# Side-chain changes in a minibinder for an Ole e 1 family pollen allergen

An asparagine followed by a proline sits in a loop of the target, an Ole e 1 family pollen allergen from the Asteraceae. The site also includes a run of three acidic residues and hydrophobic stretches near both ends of the chain.

Target sequence: MANYAAFMTLSLFTIILMSIADPVASRGNNAGSAGSSSSGEAFVVQGKVYCDPCRIQFPTKISYPIPNAKVVLVCRAREQSGESYNVEGTSDASGMYSITATGDHEEEICDVHVTESPDSKCPEVMDDERSARVSLTDKNGVRGNIRPANPIGFMVKEVDPRCKEILAEIGIIGL

Starting binder, 73 residues with four helices: MKIKKFKEVPLMILVVAKKLRKKHGILYERLQEIIEEARKEGNFEEQLEDIVKNDEEMRKKKKKMEEIIRKFL

A model of the two together, with the target as the first chain:
């Protein structure tokens, strides 16, 4: 049985496949498990706001931080529309922000997002990458109260001339 | 040598990463680890193609990325 290790590795990629699909069995998450309420728990959402000079909406080695960007954490119940929990933050000189979320948000869908660039050289808000999903629960294996978020941000209007070589270095195009 | 074509596998990897980021919030660093482990499989590229081919949102994102990248060609 020489391929046993290969089977385990393939299962990791299969797990990625299953995480993309909408599982039917988990749709009816019952609130009838009237369990513990989290009291006094707080999470700190941390992330970066950056400029993409290549307009691919993904960080590259020439991406740079955007300070003084307004960032909003928004949480809402999965089955409710309307009211949401909103907390504002601002990116610092290194493009980093920290937003403290108080209260119970374990059953909510939470995202951080930006809307308007403070950098006139990088004015265009990204498509989907203007926001990042975060999970404000201690039941997902993440230690402590820090919840890192993927980078979000803006892009230049005109592609930087260096980007052709950069895209070749990361393998998206051939030179 | 001149640029002639997109590299399909890296582009599909990027599109899958963007989808997983959007749907589940999986950090890019974690996705890199998962992808590197998956690359060791002999059918990695075939599985990747199947994932992208069978997901309408990923197909749409791939087209949009191709349009953006064409500005470099």
């Amino acid at each position: 049985m020489a391929n046993y290790a290969a089977f385990m590795t393939l299962s990791l990629f299969t797990i990625i496949l299953m995480s993309i699909a909408d599982p039917v069995a988990s749709r009816g998450n019952n609130a009838g498990s009237a369990g513990s309420s989290s009291s006094g728990e707080a999470f700190v959402v941390q992330g970066k706001v950056y400029c993409d000079p290549c307009r691919i909406q993904f960080p590259t080695k020439i991406s740079y931080p955007i300070p003084n960007a307004k960032v909003v954490l928004v949480c809402r119940a999965r089955e409710q529309s309307g009211e949401s929990y909103n907390v504002e933050g601002t990116s610092d000189a290194s493009g980093m922000y920290s937003i403290t979320a108080t209260g119970d948000h374990e059953e909510e869908i939470c995202d951080v997002h930006v809307t308007e660039s403070p950098d006139s050289k990088c004015p265009e808000v990204m498509d989907d990458e203007r926001s990042a999903r975060v999970s404000l629960t201690d039941k997902n294996g993440v230690r402590g109260n820090i919840r890192p978020a993927n980078p979000i941000g803006f892009m230049v209007k005109e592609v930087d001339p260096r980007c052709k070589e950069i895209l070749a270095e990361i393998g998206i195009i051939g030179l | 040598m001149k640029i002639k074509k997109f590299k399909e596998v890296p582009l599909m990897i990027l599109v899958v990463a963007k989808k997983l980021r959007k749907k589940h919030g999986i950090l890019y660093e974690r996705l890199q680890e998962i992808i590197e482990e998956a690359r060791k499989e002999g059918n990695f590229e075939e599985q990747l193609e199947d994932i992208v081919k069978n997901d309408e949102e990923m197909r749409k994102k791939k087209k949009k990325m191709e349009e953006i990248i064409r500005k470099f060609l």

All structures here are computer models, and every binding effect is predicted from them rather than measured. Each variant is made from the reference, the best design so far, and compared with it. Changes are always in the binder, and the residues they contact are the target's.

1. Does Ile34Val + Lys61Tyr + Phe72Leu strengthen binding? Binder Ile34 rests on target Ile16, while in helix 4 Lys61 pairs with Asp128 and Phe72 covers Val159, Cys163, Lys164 and Leu167. No, predicted binding gets weaker. The binder shifts, Val34 meets Met8, and Leu72 keeps the same partners. Tyr61 trades the salt bridge for a hydrogen bond to the Ile56 backbone, possibly a poor exchange beside an acidic patch.

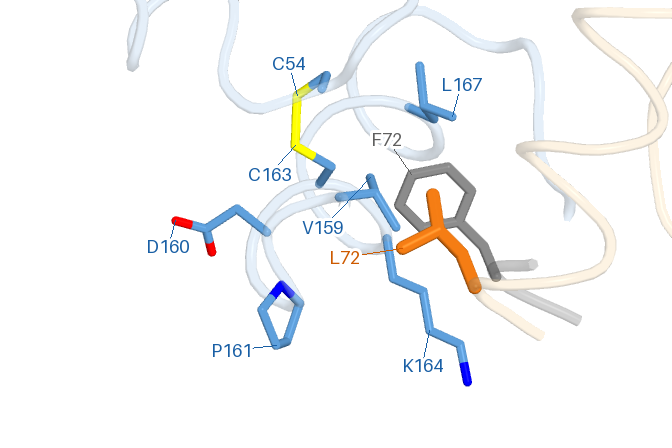
Phe72Leu near target Val159, Cys163 and Leu167, with the old side chain gray, the new one orange and target residues blue. Only one of the repeated predictions is pictured each time, with dashes for its possible hydrogen bonds; the text follows the consensus of the predictions, so the two can differ.

2. How does Lys18Asn + Lys23Met + Ile34Phe + Phe72Leu change affinity? In helix 1, Lys18 pairs with target Glu129 and hydrogen-bonds to the Ile56 and Gln57 backbones, and Lys23 bonds to the Ile20 backbone. Ile34 and Phe72 pack as above. It probably lowers affinity sharply. The binder cannot be placed reliably, so no contacts are available to explain the drop.

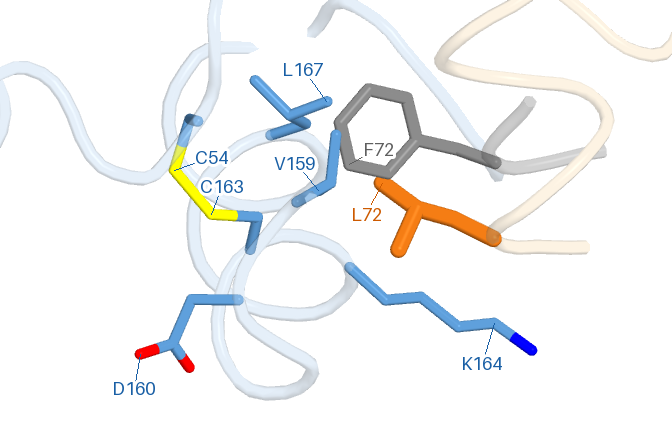
Phe72Leu with target Cys54, Val159, Lys164 and Leu167.

3. Is Leu20Val + Leu27Gly + Ile51Met + Ile68Thr deleterious? Binder Leu20 lies against target Ile16 and Ile20, loop residue Leu27 against Pro148, Ala149 and Asn150, and Ile51 against Phe13; Ile68 grazes Arg55. Yes, it is predicted to be deleterious. In a shifted pose, Val20 meets Ser19 and Ile20, Met51 moves to Ile16 and Ile20, and Thr68 still grazes Arg55. Gly27, with no side chain, gives up the loop packing, a plausible cost.

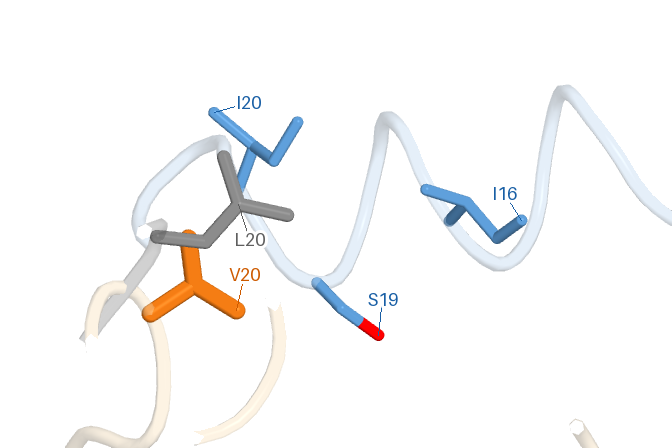
Leu20Val beside target Ile16, Ser19 and Ile20.

4. Does Pro10Ile + Arg21Glu + Gln47Arg strengthen binding? Pro10 sits on target Gly171 and Gln47 on Phe13. Arg21, in helix 1, contacts Glu129 and Asn150 and bonds to the Ser131 and Pro151 backbones. No, modelled binding gets much weaker. The binder moves, with Ile10 still on Gly171 and Arg47 only brushing Leu10. Glu21 reaches Ala132, Asn150 and the Arg133 backbone, but its charge lies near Glu129 and may be repelled.

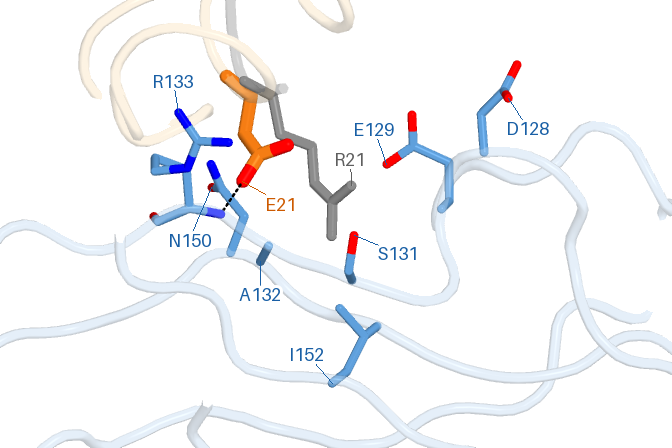
Arg21Glu among target Glu129, Ala132, Arg133 and Asn150.

5. How does Pro10Asp + Leu27Tyr + Glu37Asp + Asn43Phe change affinity? Pro10 touches target Gly171, Leu27 the Asn150 loop and Glu37 Leu12, while Asn43 has no lasting partner. Predicted affinity falls steeply. No dependable pose emerges, which leaves the cause open.

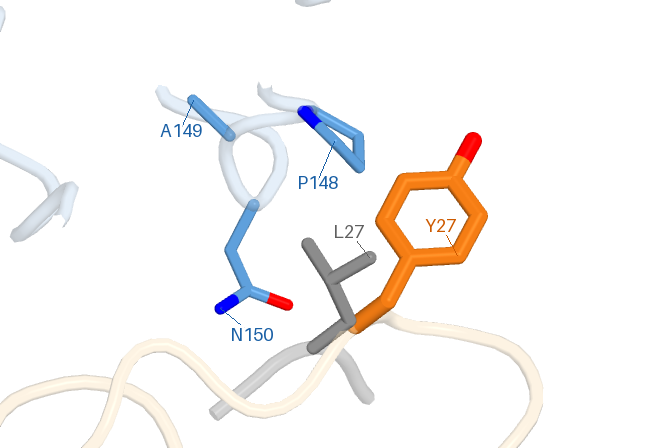
Leu27Tyr with target Pro148, Ala149 and Asn150.

6. Is Met1Ile + Leu20Trp + Leu48Gln + Lys61Ile deleterious? Met1 and Leu48 skim target Leu175 and Phe13 respectively, Leu20 contacts Ile16 and Ile20, and Lys61 pairs with Asp128. Yes, strongly so in the prediction. The pose shifts, Trp20 keeps only Ile16, and the other new residues find no steady partner. The lost salt bridge and the bulk of tryptophan could both contribute.

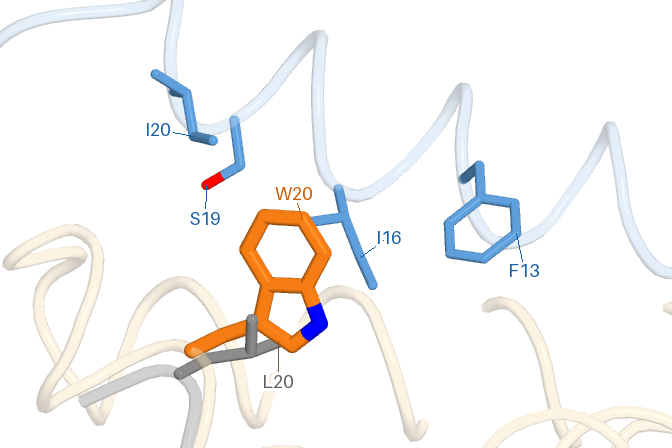
Leu20Trp near target Phe13, Ile16 and Ile20.

7. Does Lys7Arg + Lys22Phe + Glu37Ile strengthen binding? Lys7 lies along target Ile172 and Ile173, bonding backbone to backbone with the former. Lys22 pairs with Asp128, and Glu37 touches Leu12. No, computed binding gets far weaker. Arg7 preserves its contacts and adds Gly171, but Ile37 disengages and Phe22 only skims Glu129 and the neighboring strand. An uncharged ring is probably a poor replacement for lysine beside these acids.

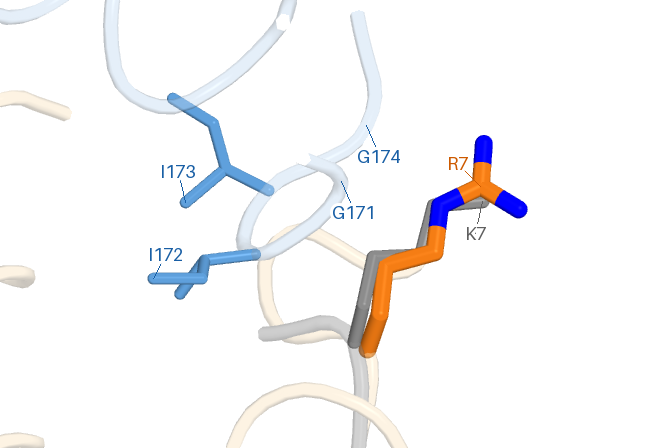
Lys7Arg along target Gly171 to Gly174.

8. How does Lys5Arg + Lys18Glu + Tyr28Leu change affinity? Lys5 brushes target Ile173 and Gly174, and Lys18 engages Ile56, Gln57 and Glu129. Tyr28, in helix 2, leans on Phe58 and Asn150. It probably lowers affinity. Arg5 gains a backbone bond to Gly174, and Leu28 moves to Pro59 and Pro151 while keeping a backbone bond to Asn150. Glu18 lands near Asp128, so charge repulsion may add to the loss of aromatic packing.

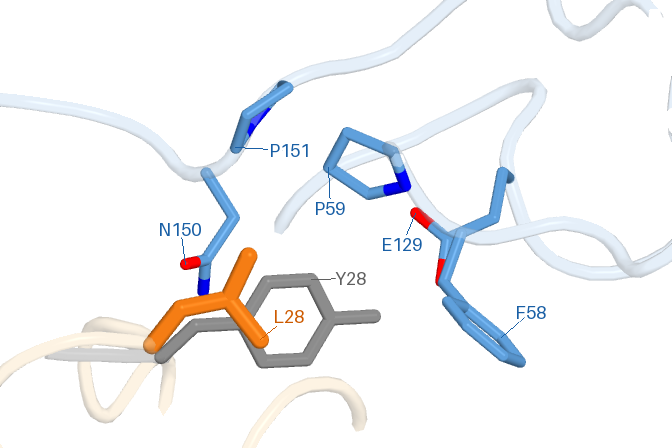
Tyr28Leu with target Phe58, Pro59, Asn150 and Pro151.

9. Is Arg21Gln + Ile26Val + Leu27Tyr deleterious? All three original residues engage target Asn150, Ile26 through its own backbone. Yes, the predicted loss is large. Gln21 only grazes Phe58 and Asn150, Val26 and Tyr27 lose steady contact, and binder Tyr28 loses its packing. The segment seems to release the Asn150 loop, though no single change can be blamed.

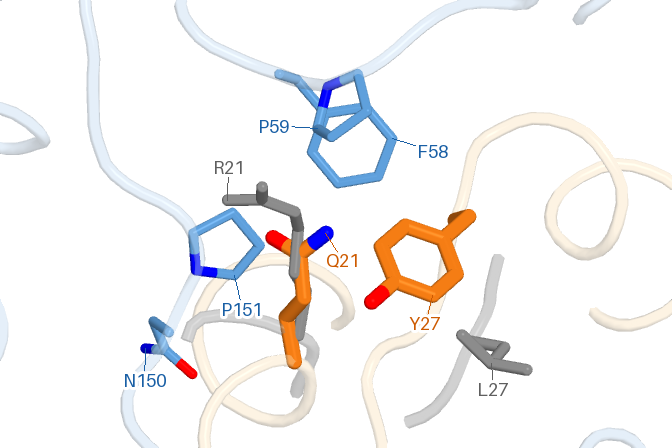
Arg21Gln + Leu27Tyr near target Phe58 and Asn150, with the old binder overlaid on the new pose.

10. Does Arg21Gln + Lys22Arg + Glu37Asp + Ile69Met strengthen binding? Arg21 spans target Glu129, Ser131, Asn150 and Pro151, Lys22 pairs with Asp128, Glu37 touches Leu12, and Ile69 touches Ile172. Yes, it strengthens predicted binding and becomes the reference. Gln21 rests on Ala132 and hydrogen-bonds to Asn150, while Arg22 keeps the salt bridge and bonds through its backbone to Arg133. Asp37 brushes Met8, and Met69 adds Ile56. The new hydrogen bonds may help, since an amide can both donate and accept. Variant 9 also had Gln21, so its value may depend on an intact neighboring loop.

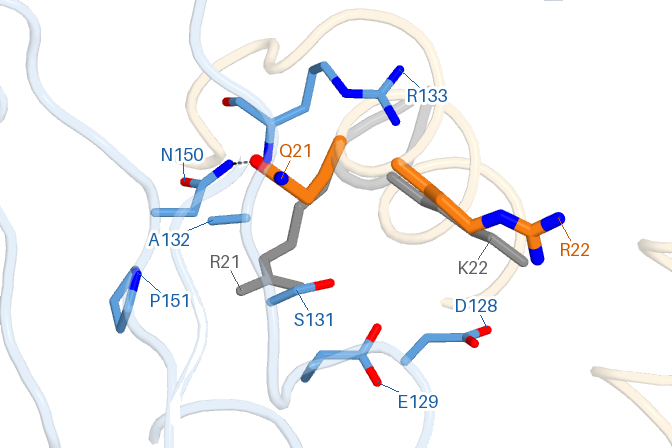
Arg21Gln + Lys22Arg with target Asp128, Ala132, Arg133 and Asn150.

11. How does His24Asn + Gly25Asp + Lys61Tyr change affinity? His24 ends helix 1 against target Ser19 and Pro23, Gly25 lightly touches Arg133 and Asn150, and Lys61 pairs with Asp128. Expected affinity drops greatly. The binder shifts, Asn24 retains only a bond to the Ser19 backbone, Asp25 finds no partner, and Tyr61 again bonds to the Ile56 backbone. Losing the salt bridge or glycine's freedom to turn could be responsible.

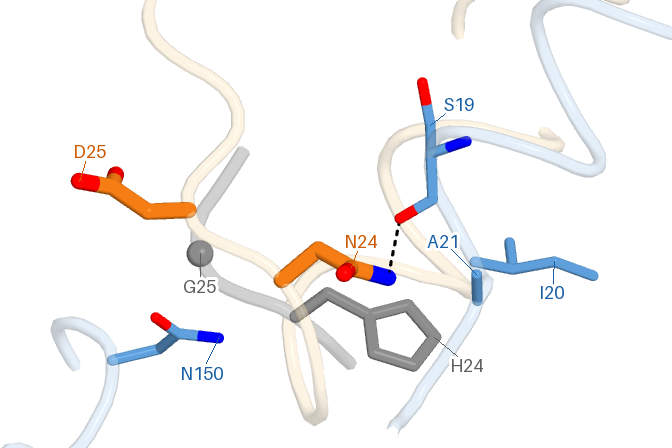
His24Asn + Gly25Asp near target Ser19 and Asn150, with the old binder overlaid on the new pose.

12. Is Lys7Phe + Pro10Leu + Gly25Ser + Phe72Met deleterious? Lys7 and Pro10 hold target Gly171 and Ile172, Gly25 skims Arg133 and Asn150, and Phe72 covers Cys54, Val159, Cys163 and Leu167. Yes, it is predicted to be severely deleterious. The placement is too uncertain to read contacts from, although Pro10 is also replaced in variants 4 and 5, which fare similarly.

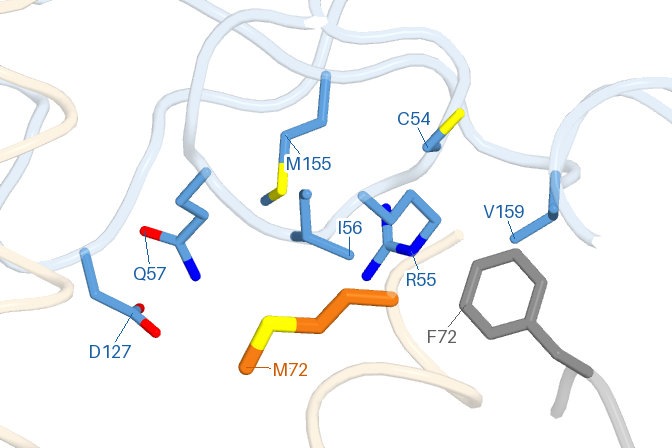
Phe72Met near target Cys54, Ile56 and Val159, with the variant overlaid on the earlier pose.

13. Does Pro10His + Ile35His + Leu48Val strengthen binding? Pro10 contacts target Gly171 and Ile172, and Leu48 rests on Leu12, which Ile35 just reaches. No, modelled binding gets much weaker. In the shifted pose, His10 only grazes Ile170 and Gly171, His35 and Val48 disengage, and binder Lys7 loses its backbone bond to Ile172. Proline's rigid ring, early in helix 1, may position the preceding loop.

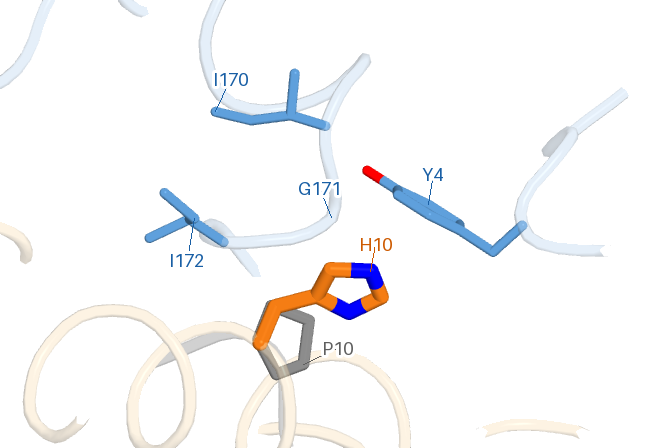
Pro10His beside target Ile170, Gly171 and Ile172.

14. How does Ile26Leu + Arg30Glu + Gln47Ile change affinity? The Ile26 backbone bonds to target Asn150, Arg30 touches Met8, and Gln47, in helix 3, lies on Phe13 and bonds to its backbone. It probably lowers affinity a great deal. The binder moves, all three positions lose contact, and Gln21 lets go of Ala132 and its Asn150 bond. Together with variant 9, this suggests that even similar side chains at position 26 may unsettle the loop.

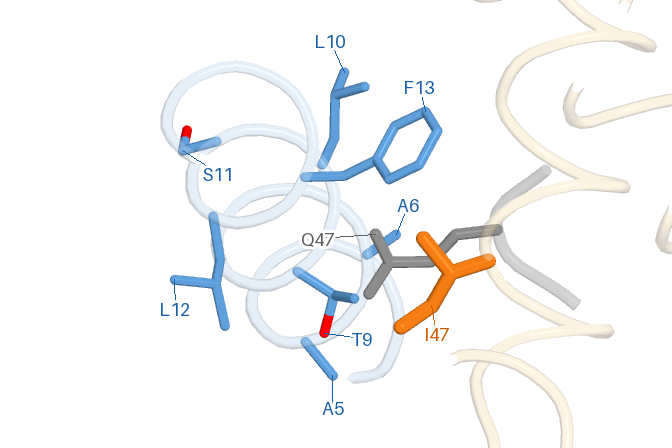
Gln47Ile near target Thr9, Leu12 and Phe13.

15. Is Ala17Lys + Glu41Gln + Phe72Leu deleterious? Ala17 has no steady partner, Glu41 bonds to the target's Ser11 backbone, and Phe72 covers the Val159 patch. No, it is predicted to be advantageous and becomes the reference. Lys17 reaches Phe58, plausibly laying its long methylene chain against the ring. Gln41 only brushes Ser11, Leu72 keeps just Val159, and binder Lys18 loses its Glu129 salt bridge. Leucine at 72 is evidently tolerated here, which points toward the accompanying changes in variants 1 and 2.

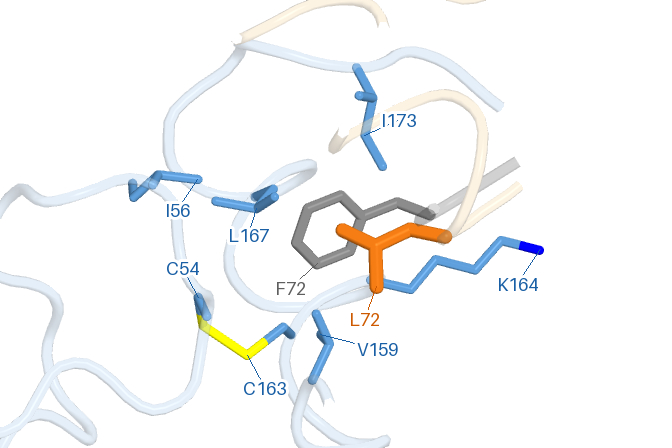
Phe72Leu with target Val159, Cys163, Leu167 and Ile173.

16. Does Asp50Lys + Lys61Tyr + Ile68Leu strengthen binding? Asp50 makes no lasting contact, Lys61 now pairs with target Asp128 and Glu129, and Ile68 leans on Arg55. No, predicted binding gets far weaker. Lys50 stays unengaged and Leu68 adds Val159, but the pose shifts and Gln21 loses its Asn150 bond. Tyr61 once more exchanges charge pairing for the Ile56 backbone, a recurring sign that the acids favor lysine here.

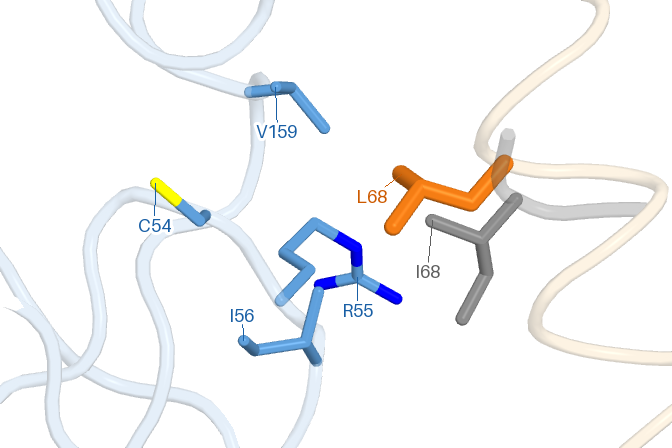
Ile68Leu beside target Arg55, Ile56 and Val159.

17. How does Ile3Leu + Val15Ala + Met69Ala change affinity? Ile3 and Val15 lack steady partners, while Met69, in helix 4, contacts target Ile172 and Ile173. It raises predicted affinity, and the variant becomes the reference. Leu3 and Ala15 remain unengaged, and Ala69 keeps Ile173. Binder Leu11 and Leu14 now reach Ile172, and Ile51 reaches Phe13. Smaller side chains may let helix 1 settle against the target's tail.

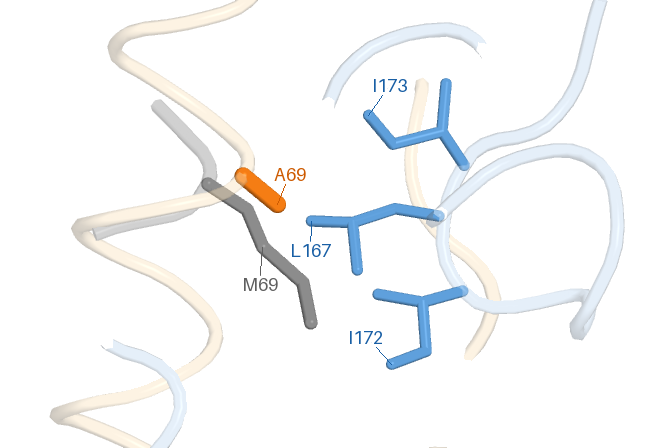
Met69Ala with target Leu167, Ile172 and Ile173.

18. Is Lys7Tyr + Gly42Asp + Lys64Gln deleterious? Lys7 holds target Gly171 and Ile172, Gly42 has no partner, and Lys64 pairs with Asp127. No, it is predicted to be about neutral, and the reference stays. Tyr7 keeps the backbone bond to Ile172 and lies on Ile173 and Gly174, Asp42 stays free, and Gln64 hydrogen-bonds to Asp127. Comparable contacts appear to replace those lost.

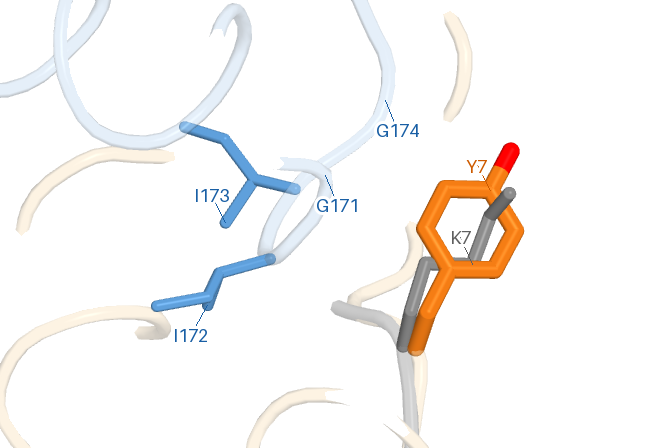
Lys7Tyr along target Gly171 to Gly174.

The best design is variant 17, which also carries the changes of variants 10 and 15, with alanine superseding methionine at 69. Its interface is modelled with confidence, and its predicted binding is far better than that of the starting binder.

Final sequence: MKLKKFKEVPLMILAVKKKLQRKHGILYERLQEIIEDARKQGNFEEQLEDIVKNDEEMRKKKKKMEEIARKLL

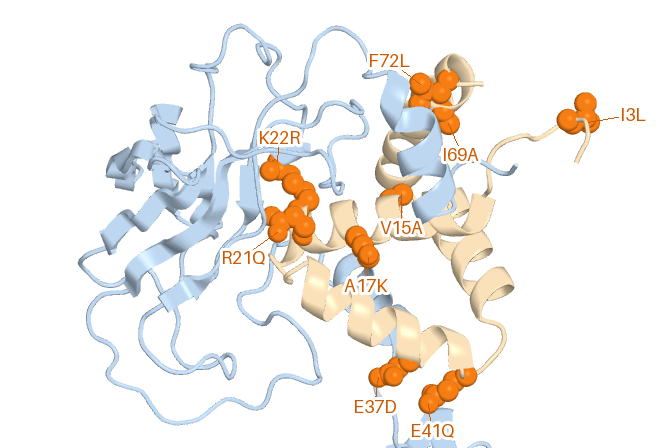
The final complex, with the target pale blue, the binder pale orange and side chains that differ from the start as orange spheres.

Because changes always come in groups, the preferences of single positions are inferences. At the target's Asn150 loop, the predictions favor an amide at binder position 21, together with Ile26, Leu27 and Tyr28 for backbone hydrogen bonds and packing. Target Phe58 takes long or aromatic side chains from binder Leu14, Lys17, Lys18 and Tyr28. Near the target's acids, positive charge is favored, most consistently at 61 and more tentatively at 18 and 22, whose salt bridges are absent from the final model. Position 64 accepts glutamine.

Toward the target's C-terminus, the predictions favor a backbone bond from binder position 7, proline at 10, and leucines at 11 and 14, with alanine sufficient at 69 and leucine at 72. The target's N-terminal helix takes aliphatic side chains at binder positions 20, 34, 35 and 51, along with Gln47. The predictions disfavor acids at 18 or 21, uncharged replacements at 22 or 61, a smaller or much larger residue at 20, and replacement of Pro10, Ile26, Leu27 or Gln47.